# Fitting a minibinder to a charged patch on histidinol-phosphatase

How do you bind a surface where charged side chains crowd around a few greasy ones? Covering the greasy groups frees water, but covering a charge is costly unless it finds a partner. That is the problem at this site on histidinol-phosphatase from Lachnospiraceae, where arginines, lysines and glutamates mingle with phenylalanine, methionine and leucine, largely on loops.

The target sequence: MIDLGEKYVFHVHTKRCGHASDEPDELYIKRAVEMGAESITFTDHAPFPNDPFNGRMKYSQLEEYIASLKQLKEKYNGIIDVHIGLEIEYIPSYWSYYEKLRANNDLEILMLGQHHYEISNGVYSFEKSTADNEYVGICKAIYEGINTGLFDVVAHPDRAFRMEREWSNEMTVFSNKLIDSAIKHNVKLEKNYSSMKKEGLYWKQFWDMLHDESDVIYGCDAHSVDSLILTV

The starting minibinder, 82 residues long: MRRPLSPDEIEFFRLARENARASKNGDPSAEELEAKVKQAYARVERDASDDDVDAYEKLFRLARDGKVDEFDRALDAYRRSR

Every structure and outcome here is computed from modeled complexes, and none is measured. Each candidate makes one or more replacements in the baseline, the best design so far, and is compared with it. Replacements are always in the binder, which faces the target with its second and third helices.

## 1. Positions 42, 60 and 61

Do alanine 42 to valine, phenylalanine 60 to isoleucine and arginine 61 to glutamate raise, lower or preserve binding? They lower predicted binding sharply.

In the baseline, Ala42 rests on target Phe126, Phe60 on target Met163, and Arg61 forms a salt bridge with target Glu199. Glutamate could turn that attraction into repulsion, but the candidate has no reliable modeled placement, so the cause stays open.

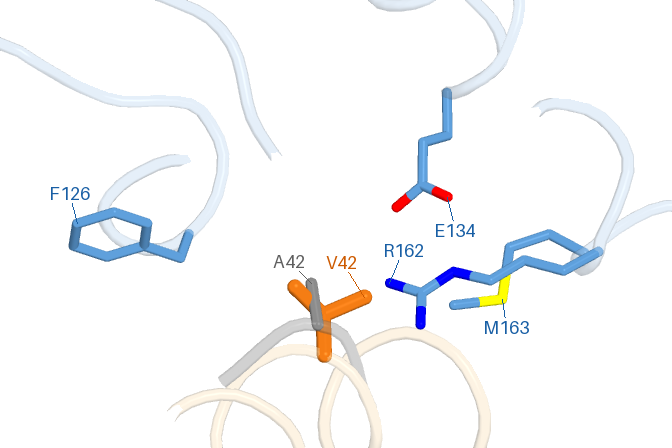
Alanine 42 to valine, with the old side chain gray, the new one orange, and target Phe126, Glu134, Arg162 and Met163 blue. These views use one predicted model apiece and draw its polar contacts as dashes; the text follows the consensus of the predictions, so the two can differ.

## 2. Positions 38 and 46

Do lysine 38 to glutamate and arginine 46 to asparagine impair binding? Yes, predicted binding is badly impaired.

Both positions keep their packing, 38 against target Met163 and 46 against target Phe126. What disappears is the salt bridge from Lys38 to target Glu164. Putting an acid near that acid is a plausible penalty, though the asparagine may contribute.

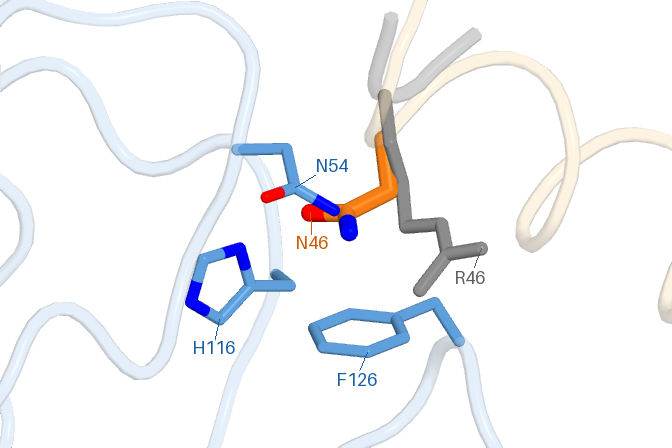
Arginine 46 to asparagine, with target Asn54, His116 and Phe126.

## 3. Positions 46 and 61

Do arginine 46 to valine and arginine 61 to phenylalanine make the association less stable? Yes, the modeled association is less stable.

Val46 leaves target Phe126 and only grazes target Asn54 and Gly55. Phe61 leans on target Arg165, giving up arginine's salt bridge and hydrogen bond to target Glu199. Binder Gln39 also loses its hydrogen bond to the Phe126 backbone. The new packing apparently cannot repay these losses.

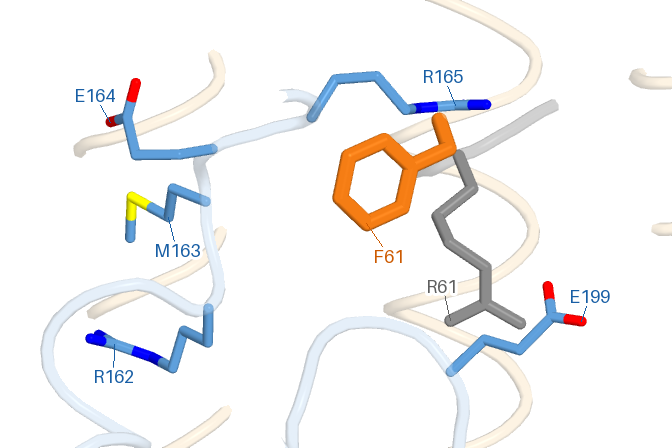
Arginine 61 to phenylalanine, with target Arg162, Met163, Glu164, Arg165 and Glu199.

## 4. Position 48

With alanine 48 to valine, does the binder hold on more tightly? Seemingly not; its predicted grip loosens.

This loop residue only brushes target His19 in either form, and neighboring binder Ser49 gains packing against that histidine. The contacts don't explain the decline. Perhaps a branched side chain suits the turn between the helices poorly.

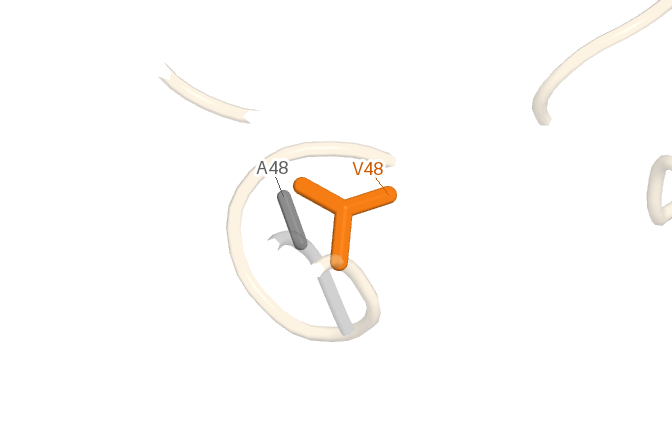
Alanine 48 to valine, with no target residue near enough to draw.

## 5. Positions 41, 45 and 61

Do tyrosine 41 to phenylalanine, glutamate 45 to leucine and arginine 61 to lysine make a stronger or weaker binder? A much weaker one, by prediction.

Baseline Tyr41 touches target Met163, Glu45 pairs with target Arg159 and Arg162, and Arg61 pairs with target Glu199. Leucine cannot balance two positive charges, which makes it a suspect, but the candidate yields no trustworthy arrangement to inspect.

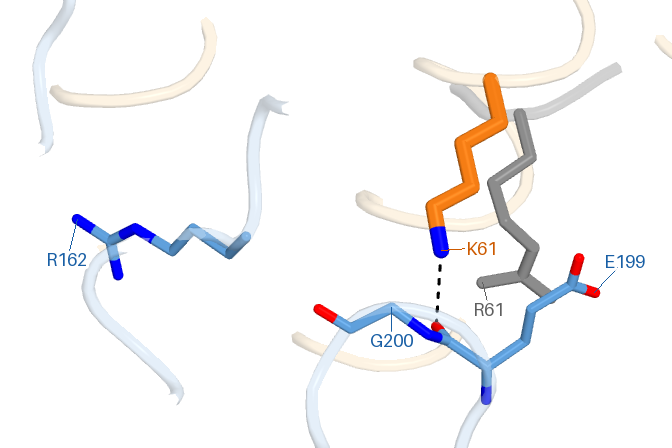
Arginine 61 to lysine, with target Arg162, Glu199 and Gly200.

## 6. Position 46

With arginine 46 to glutamine, does the binder lose its grip? No, its predicted grip tightens.

Both side chains lie against target Phe126, so the contacts offer no clear explanation. Glutamine may preserve the packing while removing a positive charge from a site already rich in them. Gln46 joins the baseline.

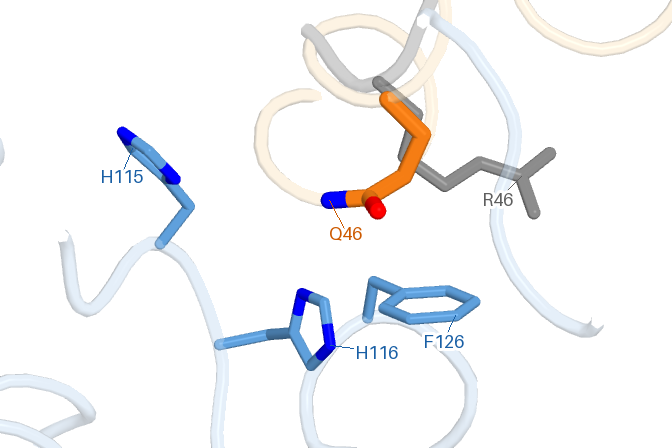
Arginine 46 to glutamine, with target His115, His116 and Phe126.

## 7. Position 64

Does arginine 64 to tyrosine raise, lower or preserve binding? It roughly preserves predicted binding.

Arg64 hydrogen bonds to the backbone of target Met163 and lies against target Arg165, with a backbone hydrogen bond there despite their like charges. Tyrosine keeps the packing and sheds both the bonds and the repulsion, while binder Arg61 gains a hydrogen bond to the target's Glu164 backbone. These changes may cancel out. The baseline keeps Arg64.

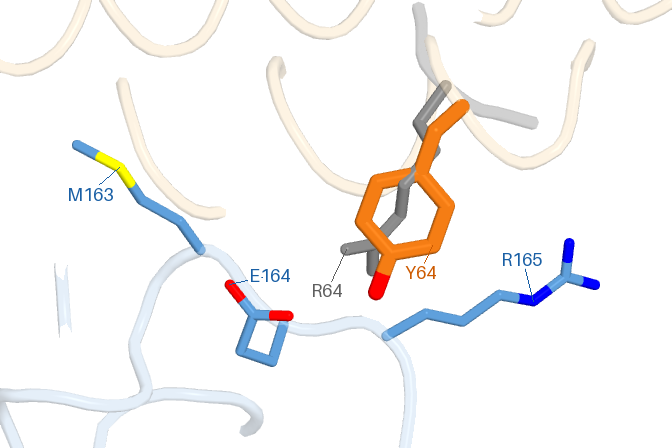
Arginine 64 to tyrosine, with target Met163, Glu164 and Arg165.

## 8. Positions 34, 38 and 64

Do glutamate 34 to tyrosine, lysine 38 to tyrosine and arginine 64 to glutamate impair binding? Yes, predicted binding suffers severely.

The replacements remove the charges that pair Glu34 with target Arg165 and Lys38 with target Glu164, and reverse the charge at 64, beside Arg165. Disturbing so many links to one loop may be too much, although no dependable bound structure emerges to confirm it.

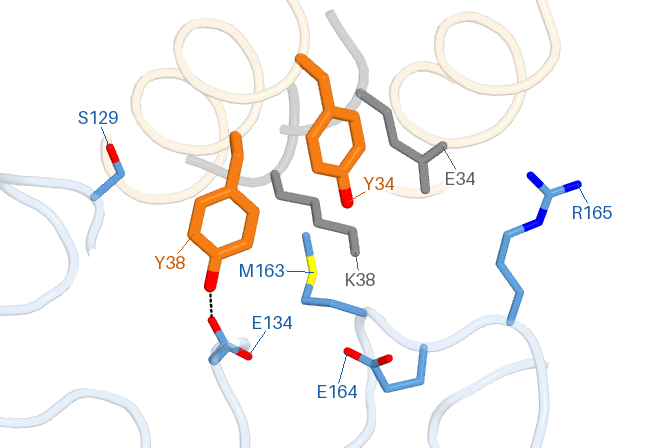
Lysine 38 and glutamate 34 to tyrosines, with target Ser129, Glu134, Met163, Glu164 and Arg165.

## 9. Position 43

Does arginine 43 to isoleucine make the association less stable? Yes, it is predicted to be far less stable.

Arg43 only skims target Phe126 and Glu127, yet with isoleucine the binder cannot be placed with confidence. Such light contacts don't account for the loss. Arginine might offer longer-range attraction to Glu127, or support the helix better than a branched, greasy residue.

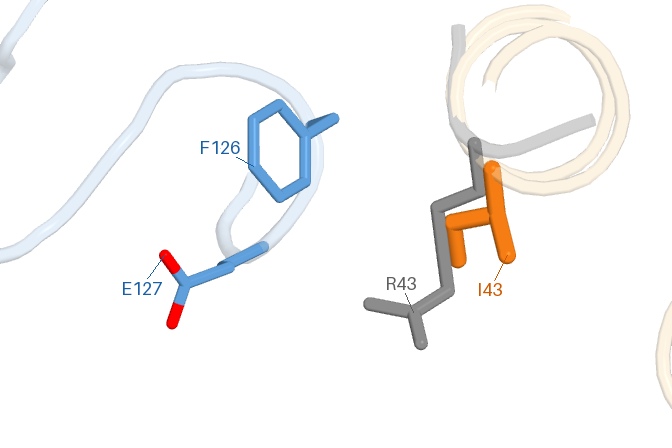
Arginine 43 to isoleucine, with target Phe126 and Glu127.

## 10. Positions 50 and 61

With aspartate 50 to lysine and arginine 61 to glutamine, does the binder hold on more tightly? Seemingly not; the modeled hold loosens.

Position 50 abandons its hydrogen bond and packing with target His223 for packing and a backbone hydrogen bond with target His19. Gln61 still bonds to the target's Glu199 backbone but loses the packing there. Binder Lys38 also loses its salt bridge to target Glu164. Any of these shifts could contribute.

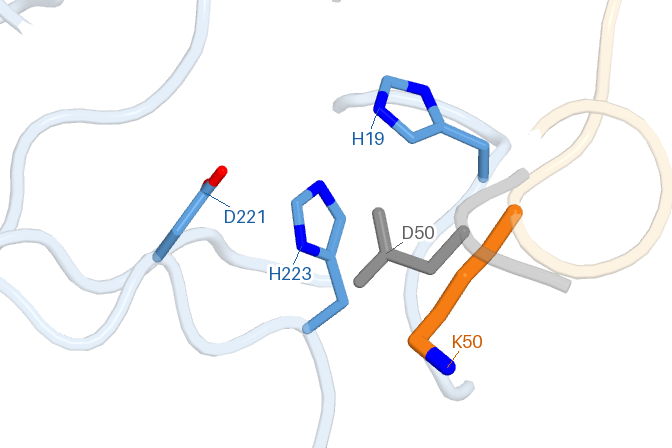
Aspartate 50 to lysine, with target His19, Asp221 and His223.

## 11. Positions 42, 57 and 61

Do alanine 42 to leucine, glutamate 57 to leucine and arginine 61 to glutamine give a stronger or weaker binder? Stronger, according to the prediction.

Where alanine reaches only target Phe126, Leu42 also meets Glu134 and Met163. Leu57 keeps the contact with target Leu201 and adds Arg162, whose long side chain offers a hydrocarbon surface. Gln61 retains the hydrogen bond to the target's Glu199 backbone. Broader nonpolar packing is a likely benefit, though no replacement is tested alone. All three enter the baseline.

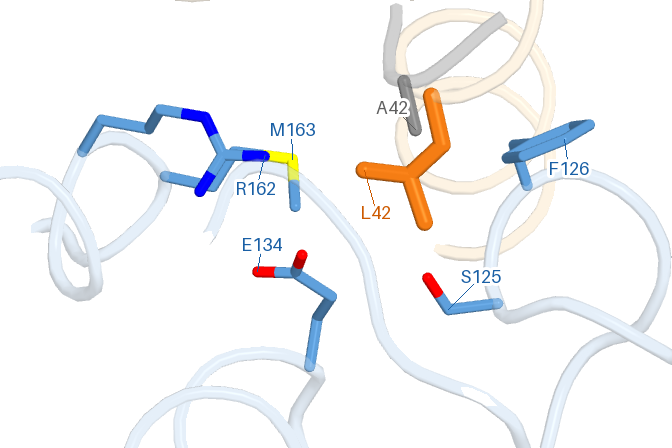
Alanine 42 to leucine, with target Ser125, Phe126, Glu134, Arg162 and Met163.

## 12. Positions 38, 57 and 64

With lysine 38 to arginine, leucine 57 to lysine and arginine 64 to tryptophan, does the binder lose grip? Yes, its computed grip loosens greatly.

Arg38 adds a hydrogen bond to the target's Met163 backbone, while Trp64 loses one and stays against target Arg165. Lys57 trades packing with target Arg162 and Leu201 for a bond to the Arg162 backbone, bringing a possibly unwelcome positive charge. Binder Asp47, Asp50 and Gln61 all lose hydrogen bonds too, suggesting a widespread disturbance.

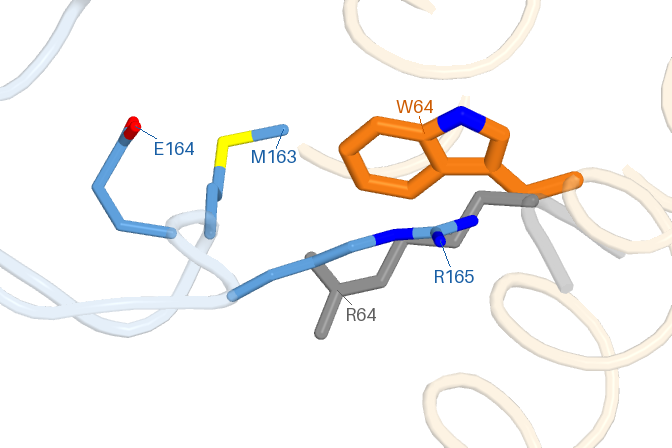
Arginine 64 to tryptophan, with target Met163, Glu164 and Arg165.

## 13. Positions 50 and 58

Do aspartate 50 to proline and lysine 58 to aspartate raise, lower or preserve binding? They raise predicted binding.

Asp50 hydrogen bonds to target His223 but sits near another acid, target Asp221. Proline rests against His223 without that charge. Lys58 scarcely reaches target Glu199, whereas Asp58 takes over a salt bridge to target Lys198 from binder Asp54, which now makes a backbone hydrogen bond there.

Elsewhere, binder Tyr41 replaces Leu57 against target Arg162, and binder Asp47 loses its hydrogen bond to target Asn54. Better charge matching may explain the net gain. Both replacements carry forward.

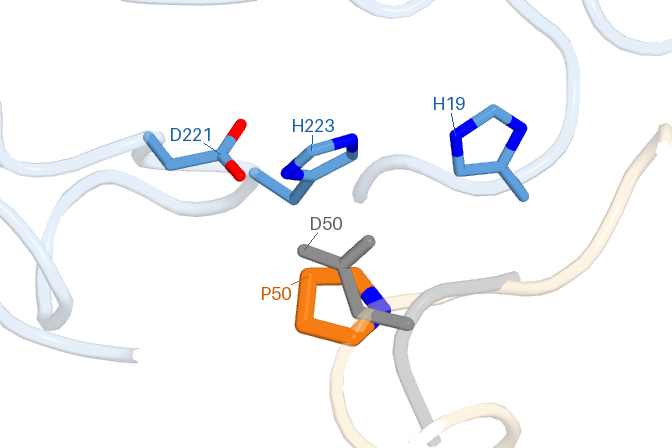
Aspartate 50 to proline, with target His19, Asp221 and His223.

## 14. Positions 46, 50 and 61

Do glutamine 46 to serine, proline 50 to aspartate and glutamine 61 to arginine impair binding? Yes, binding is predicted to weaken.

In the current baseline, Gln46 hydrogen bonds to target His116. The shorter serine loses that bond while still touching target Phe126. Asp50 stays against target His223 but returns a negative charge near Asp221. Arg61 adds a bond to the target's Arg162 backbone, apparently too little to compensate.

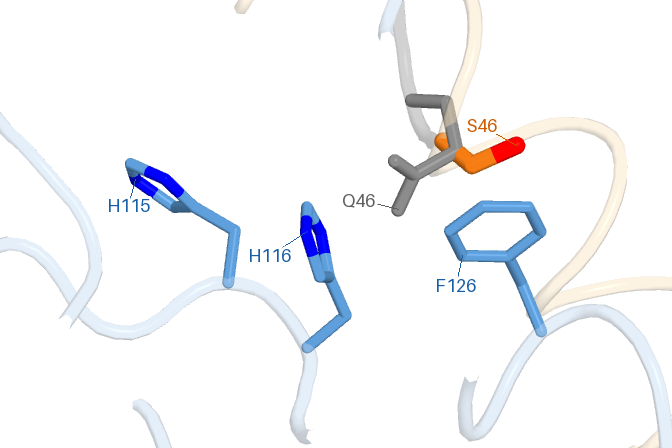
Glutamine 46 to serine, with target His115, His116 and Phe126.

## 15. Positions 46, 50 and 57

Do glutamine 46 to arginine, proline 50 to glutamine and leucine 57 to methionine make the association less stable? Yes, its computed stability falls.

Arg46 keeps contact with target Phe126 but loses the His116 bond. Gln50 exchanges packing against target His223 for a hydrogen bond to target Arg159. Met57 holds target Leu201 and picks up Arg162 as binder Tyr41 lets it go. Candidate 6 makes Arg46 a reasonable suspect, though the others may share the cost.

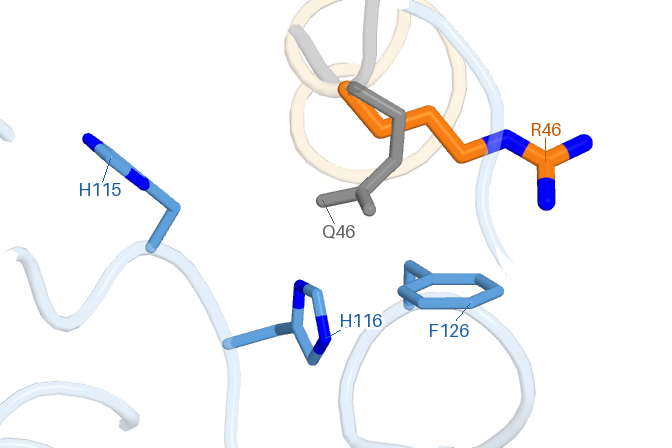
Glutamine 46 to arginine, with target His115, His116 and Phe126.

## 16. Position 38

With lysine 38 to valine, does the binder hold on more tightly? Seemingly not; its predicted grip stays similar.

Both residues lie against target Met163, although binder Tyr41 loses contact with target Arg162. Lys38 has no salt bridge to target Glu164 in this baseline, which may be why a neutral side chain serves about as well. Lysine stays.

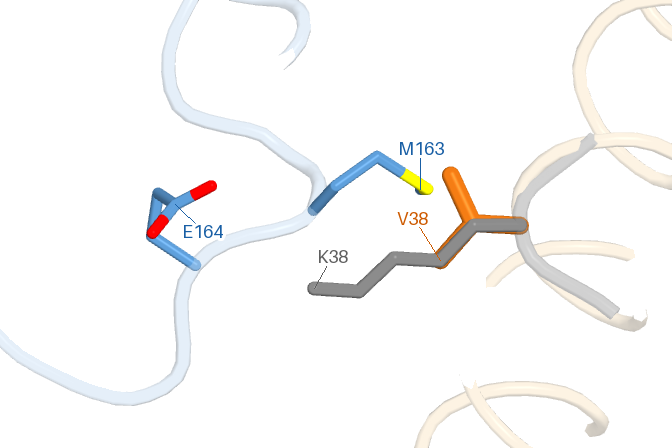
Lysine 38 to valine, with target Met163 and Glu164.

## 17. Positions 54 and 60

Do aspartate 54 to glutamate and phenylalanine 60 to leucine make a stronger or weaker binder? Neither; predicted binding is comparable.

Glu54 still touches target Lys198 but drops the backbone hydrogen bond, and Leu60 takes phenylalanine's place against target Met163. Binder Leu57 regains target Arg162, while Gln61 loses its bond to target Glu199. Keeping one residue acidic and the other greasy may limit the effect. The baseline is unchanged.

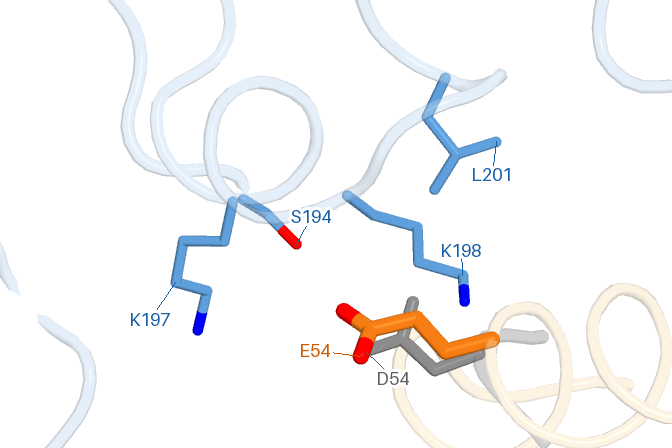
Aspartate 54 to glutamate, with target Ser194, Lys197, Lys198 and Leu201.

## What this target wants

The best design is candidate 13, which differs from the start by Leu42, Gln46, Pro50, Leu57, Asp58 and Gln61. It is predicted to bind far better than the starting design, with a confidently modeled interface.

Its sequence: MRRPLSPDEIEFFRLARENARASKNGDPSAEELEAKVKQAYLRVEQDASPDDVDAYLDLFQLARDGKVDEFDRALDAYRRSR

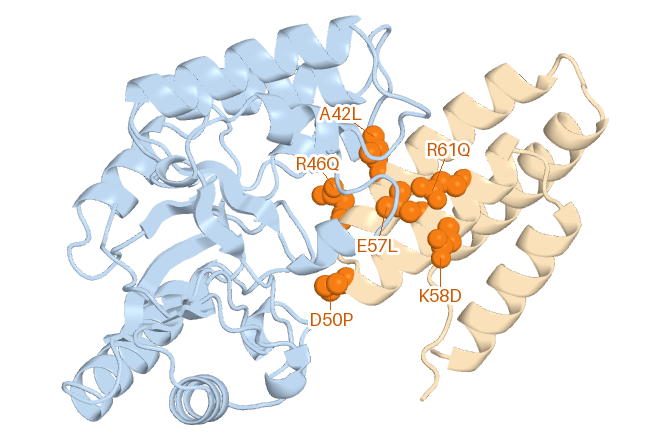
The final complex, with the target pale blue, the binder pale orange and side chains that differ from the start as orange spheres.

The predictions favor nonpolar cover for the target's exposed rings and greasy side chains: binder Leu42 on target Phe126, Tyr41 and Phe60 on Met163, Leu57 on Leu201, and Pro50 on His223. There is some latitude around Met163, where valine at binder position 38 and leucine at 60 appear tolerated.

Around that packing, they favor acids facing the target's positive charges: binder Glu45 with target Arg162, Asp58 with Lys198, and Asp65 with Arg165. Binder Gln39, Gln61 and Arg64 supply hydrogen bonds to the target backbone. Glutamine at 46, neutral and long enough to reach target His116, is the only improvement isolated by a single replacement.

The predictions disfavor isoleucine at binder position 43 and valine at 48, even though the original residues hardly touch the target. Less certainly, because the evidence comes from combined replacements, they argue against glutamate at 38 or 61, lysine at 50 or 57, and losing the acid at 45.